Biochemist: A histidine sits on a helix in the middle of this site on phosphoribosylglycinamide formyltransferase, an enzyme of purine synthesis.

The target sequence is: MTHRRPLRLVVLISGPGTNLQALIHAQHAGELDAEIQAVFSDHIDAQGLERARRADIDARYINPADYDDGAAFDAALAQEILVYDPDLVVLAGFMRILSPSFVETFAGRMLNIHPSLLPRFKGLDTHRRVLQAGERFHGATVHFVTKDMDGGPSVIQYRIQVRTKDTATSLKDRVSQGEHIVLPRAVAWFAEQRLSVNDGAVMLDGRQLMQPVLVEGEV

The starting minibinder, 68 residues long, is: MSEKTQQFILFLFKLVDALEEALDKGDKKLYEELKADFLKQQKENGFTKPAFVKYVEMVLKTFLKLLQ

Modelled complex:
């Protein structure tokens, strides 16, 4: 009945932007009813900015050094993002901790992907930390963003078994392949109005998710 | 997302990675070899939906432009 416009998406990156690339591919493959309006980075040389340019997406650099502190940077970043009128903001390898006011501006419409099976292994360097801890499983989690850095309610996870021969590099590569599946899927659910969050409760297809949707990778 | 589409997205990542290598080296001959190989693989794997064909052509055109 009602004809929807494609979801207006803004993506934030700090580095390689392989998850951004997965979103671009998913859009062109017909799996994602979204248009990426802009890509923002806090690093002028981030490869993800070049991926955006190659796809004819506005690529924006915002220099943290131009601001007195992180709160000032976040406020400026939020204002620039709002120019693009996004329905959803995706953090895809964005390395800065965002202020509570930034998070509030995009409450209920900001997703992050984190390379661990949250709530385990919050923070950085998860592939090495998982190996050092002797974990049997590893993966990635897509979650809604709250003021708790990696603590927002989870939507979907990709899970693999850690192999005895895995290194931090091989484990990162195996997890990354799953990120490229689960992140576009979560964004597609949001674009289709199937996914939302209410007071920390994730809704998918009219039902509350009691646990994230689990996608199992190869053993 | 369908299994065919997931396979196509993996194919695209491999294509872009290979084309980035040709671009980093400024190697037009390698680009032409990769183009031929990936177009053959595209047909062999059945990635022939019009949107898939159009997007692969767009990717190839973008990298050719950057090599010039």

How does the binder meet that histidine?

Structural biologist: It is the target's His25, and the binder surrounds it with Ile9, Leu12 and Phe13 from helix 1 and Tyr55 from helix 3. All the structures and effects here come from a prediction model, so real binding may differ.

Biochemist: The first trial is Y55H. What happens?

Structural biologist: The swap is predicted to weaken binding greatly. Tyr55 hydrogen-bonds to the target's His25 and lies against both it and His28. With histidine there, the binder cannot be placed reliably, perhaps because the smaller ring covers that pair poorly. The starting design remains the incumbent.

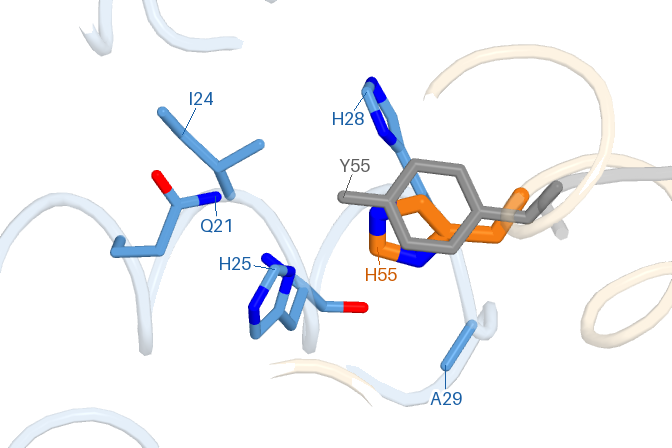
Y55H, with the old side chain in gray, the new one in orange, and target residues including His25 and His28 in blue. Dashes in these pictures mark polar contacts in a single prediction; the discussion ignores those that don't recur across predictions.

Biochemist: And Q6E, on helix 1?

Structural biologist: The predicted effect is large and positive. Gln6 only grazes the target's Ile181 and Arg185, whereas Glu6 rests on Ile181 and forms a salt bridge with Arg185. The side chains are similar in shape, so the charge probably explains it. The binder's N-terminus also gains contacts, while some with the target's Arg51 and Arg54 disappear. This variant becomes the incumbent.

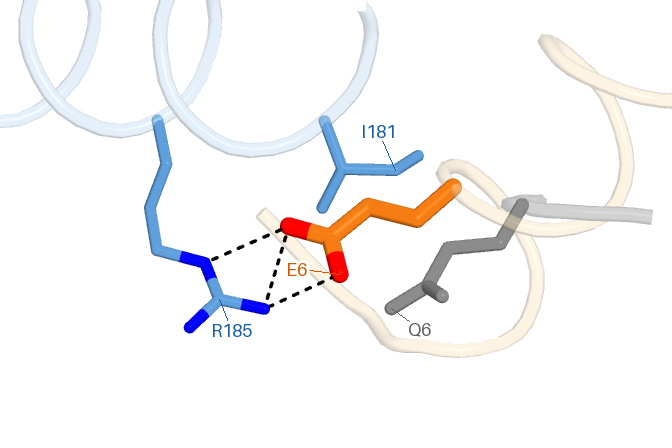
Q6E beside the target's Ile181 and Arg185.

Biochemist: What does T5R do, one position earlier?

Structural biologist: It is predicted to weaken binding sharply, so Thr5 stays. Threonine nestles against the target's Glu31 and hydrogen-bonds to it. Arginine could pair with glutamate in principle, but the variant has no dependable placement. It may be too long for such close quarters.

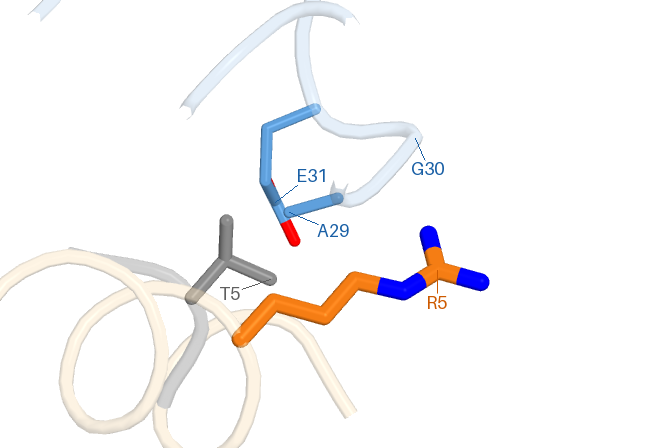
T5R with the target's Ala29, Gly30 and Glu31.

Biochemist: How about I9S?

Structural biologist: That has a strongly negative predicted effect, and Ile9 is kept. Isoleucine covers the target's His25 and Ala26. Small, polar serine presumably leaves that surface bare, though the resulting complex is too uncertain to show it.

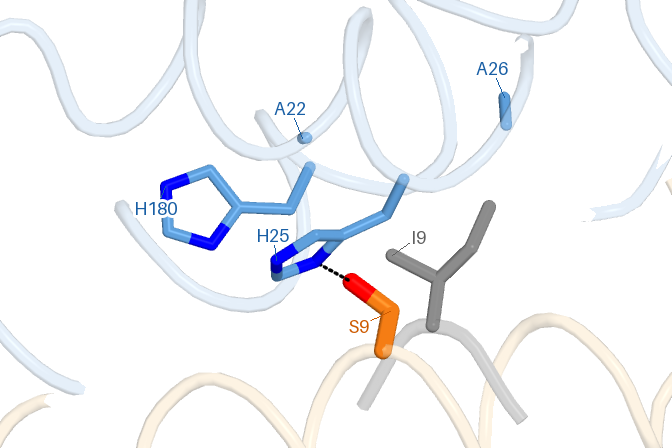
I9S among the target's Ala22, His25, Ala26 and His180.

Biochemist: How does Y55H fare with Glu6 present?

Structural biologist: Binding is again predicted to weaken greatly, and the incumbent stands. This time the contacts can be read: the binder's His55 keeps the hydrogen bond to the target's His25 and still touches His28, but loses the packing against His25. That suggests tyrosine's larger ring matters beyond its hydrogen bond.

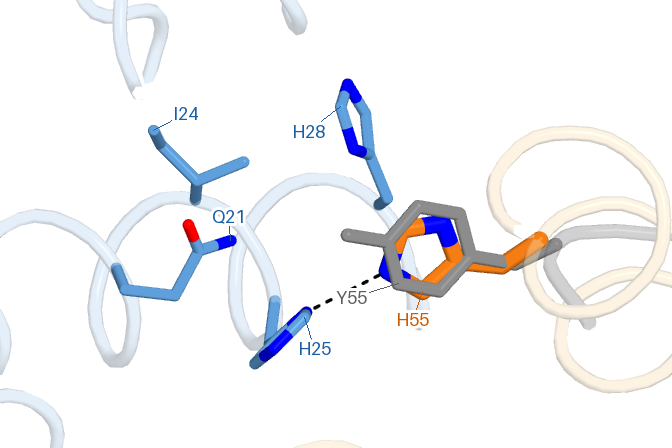
Y55H near the target's Gln21, Ile24, His25 and His28.

Biochemist: Back on helix 1, what about L10Y?

Structural biologist: The predicted effect is heavily negative, so leucine remains. Leu10 leans on the target's Ile181, while tyrosine meets Gln177 instead. Losing that hydrophobic pairing seems to outweigh the contacts that the binder's Phe63 and Leu66 gain with the target's Arg54.

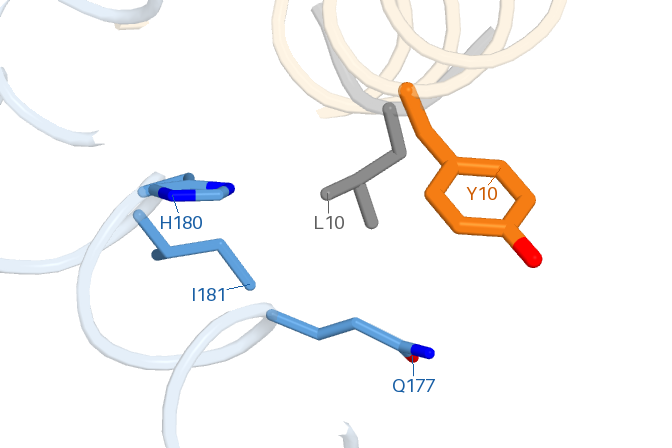
L10Y with the target's Gln177, His180 and Ile181.

Biochemist: And F13P?

Structural biologist: Proline is predicted to weaken binding severely and is not kept. Phe13 sits among the target's Thr18, Gln21, Ala22, His25 and His180, and the variant cannot be positioned with confidence. Proline offers less surface and lacks the backbone hydrogen a helix needs, so it may both empty this site and distort helix 1.

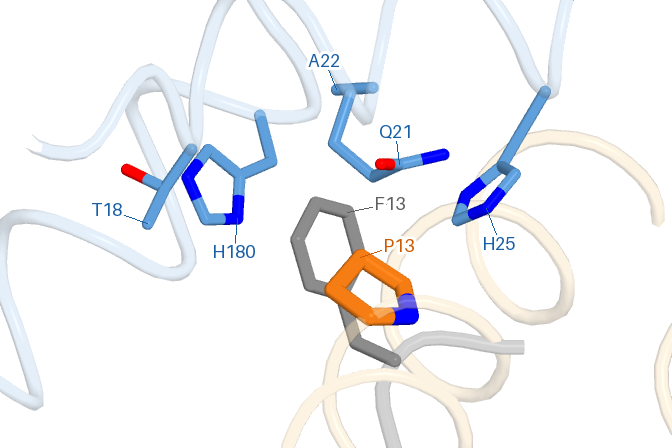
F13P amid the target's Thr18, Gln21, Ala22, His25 and His180.

Biochemist: What comes of E6L?

Structural biologist: A large negative effect is predicted, and Glu6 stays. Leucine cannot replace the salt bridge to the target's Arg185. That is the likely cause, although the variant's own contacts are uncertain.

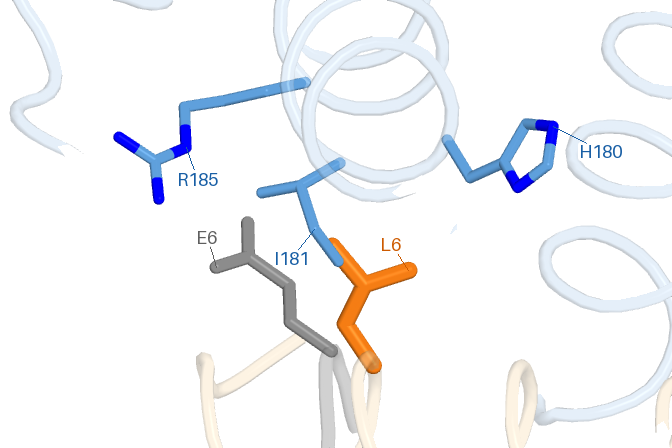
E6L, overlaid on the earlier design's pose, with the target's His180, Ile181 and Arg185.

Biochemist: And S2V, in the N-terminal loop?

Structural biologist: It is predicted to weaken binding a great deal, leaving the incumbent unchanged. Ser2 hydrogen-bonds to the target's Glu31 through both backbone and side chain. Valine lacks the hydroxyl, which may be why no trustworthy arrangement emerges.

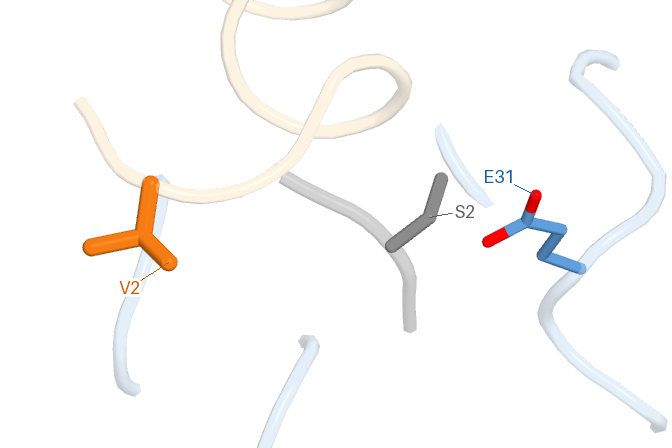
S2V, overlaid on the earlier design's pose, beside the target's Glu31.

Biochemist: What about L12M?

Structural biologist: This swap is predicted to strengthen binding, and it joins Glu6 in the incumbent. Met12 lies against the target's His25 just as leucine does, so the local contacts don't explain the gain. Farther away, the binder's Glu20 regains its salt bridge to the target's Arg51, and Phe63 and Leu66 meet the target's Arg54, while Met1 leaves the target's Ala26. Flexible methionine may let the helices settle differently.

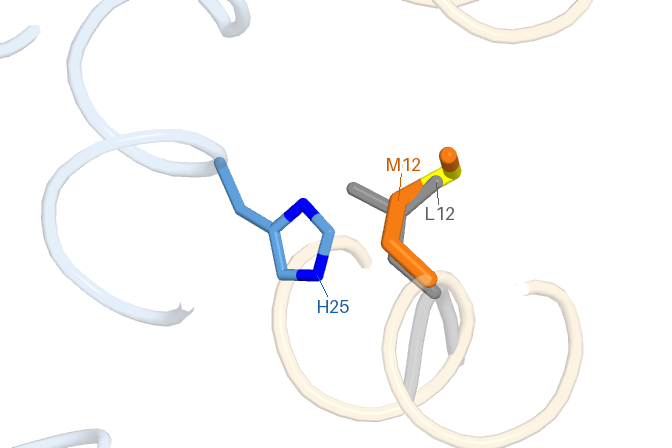
L12M next to the target's His25.

Biochemist: Farther along helix 1, what does E20Q do?

Structural biologist: The predicted effect is about neutral, so Glu20 is retained. Its salt bridges to the target's Arg51 and Arg54 give way to a glutamine hydrogen bond with Arg54, and the binder's Phe63 loses touch with that arginine. A polar contact apparently suffices here.

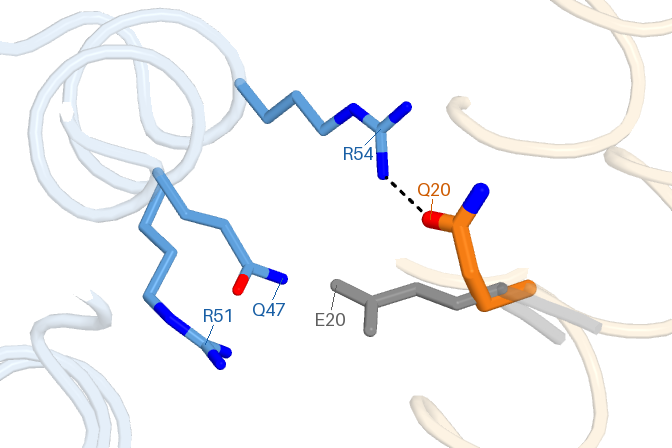
E20Q with the target's Gln47, Arg51 and Arg54.

Biochemist: How does E6A compare with the incumbent?

Structural biologist: Alanine is predicted to weaken binding and is set aside. It still touches the target's Ile181, but the bridge to Arg185 is gone, which again points to charge. Elsewhere, the binder's Met1 reaches Ile181, and Glu20 loses its bridge to the target's Arg51.

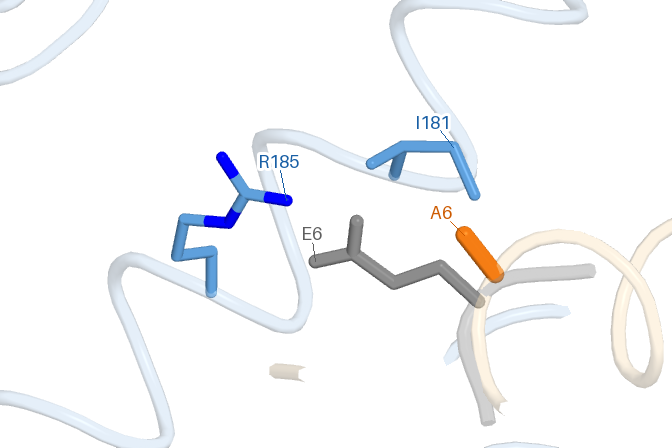
E6A beside the target's Ile181 and Arg185.

Biochemist: And E6L, now with Met12 in place?

Structural biologist: Its predicted effect is strongly negative here too, so Glu6 holds. Leu6 contacts the target's Ile181 without bridging to Arg185, and the binder's Leu10 comes away from Ile181. The branched side chain may crowd that neighbor, which could explain a greater cost than alanine's.

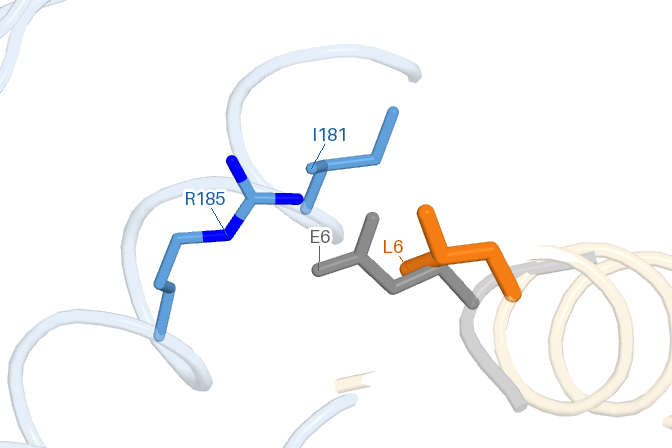
E6L with the target's Ile181 and Arg185.

Biochemist: What happens with F13M?

Structural biologist: The predicted effect is positive, and Met13 enters the incumbent. It touches the same target residues as phenylalanine, but new contacts appear elsewhere: the binder's Ile9 reaches the target's Ala22, the Met12 backbone hydrogen-bonds to the target's His25, and Glu20 hydrogen-bonds to the target's Gln47. Methionine suits a helix, unlike proline, and may fill the site more snugly than a rigid ring.

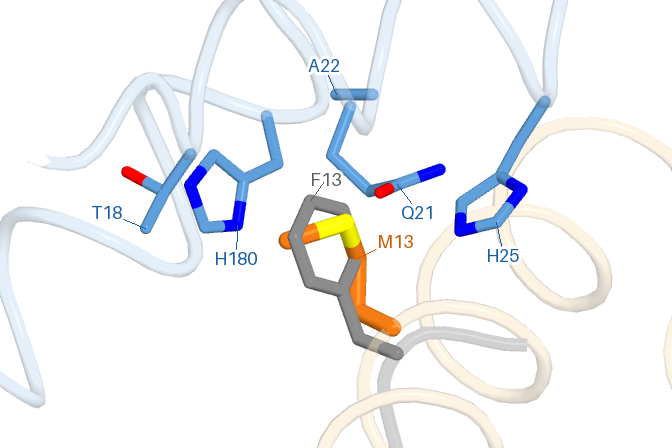
F13M amid the target's Thr18, Gln21, Ala22, His25 and His180.

Biochemist: And E6D?

Structural biologist: Predicted binding is essentially unchanged, and the incumbent keeps Glu6. Aspartate preserves both the contact with the target's Ile181 and the salt bridge to Arg185, while the binder's Met1 picks up the target's Leu32. Set beside glutamine, alanine and leucine, this suggests that negative charge matters more than exact length.

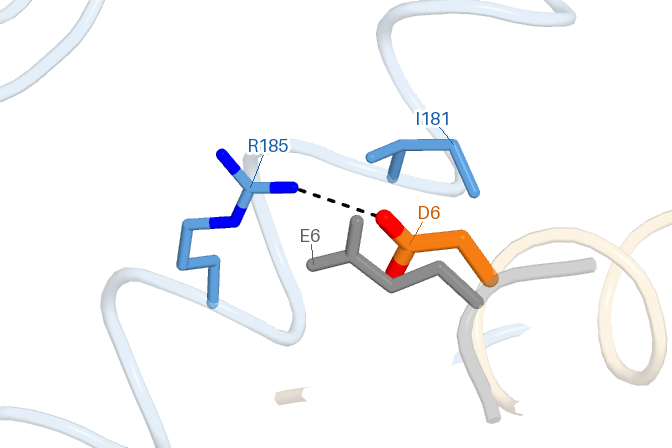
E6D near the target's Ile181 and Arg185.

Biochemist: Which design ranks best overall?

Structural biologist: The one carrying Q6E, L12M and F13M. It is predicted to bind far more strongly than the starting design, and its interface is modelled with confidence.

Its sequence is: MSEKTEQFILFMMKLVDALEEALDKGDKKLYEELKADFLKQQKENGFTKPAFVKYVEMVLKTFLKLLQ

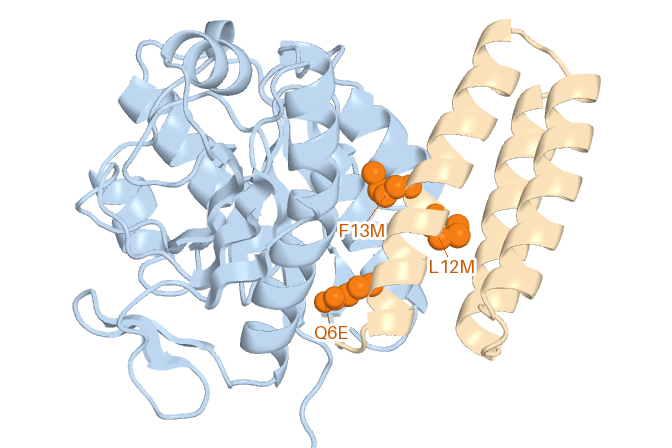
The whole final complex, with the target in pale blue, the binder in pale orange, and the side chains changed by Q6E, L12M and F13M as orange spheres.

Biochemist: So what does this target want from a binder?

Structural biologist: The predictions favor a largely hydrophobic collar around the target's His25: isoleucine at binder position 9, methionines at 12 and 13, and tyrosine at 55, supplying both ring surface and a hydrogen bond. Beside that, they favor an acidic residue at 6 facing the target's Arg185, leucine at 10 against the target's Ile181, and small hydroxyl-bearing side chains at 2 and 5 for the target's Glu31. Position 20 is more forgiving, accepting glutamate or glutamine.

They argue against an uncharged residue at 6, valine at 2, bulky replacements such as arginine at 5 or tyrosine at 10, shrinking the side chain to serine at 9 or histidine at 55, and proline within the helix at 13.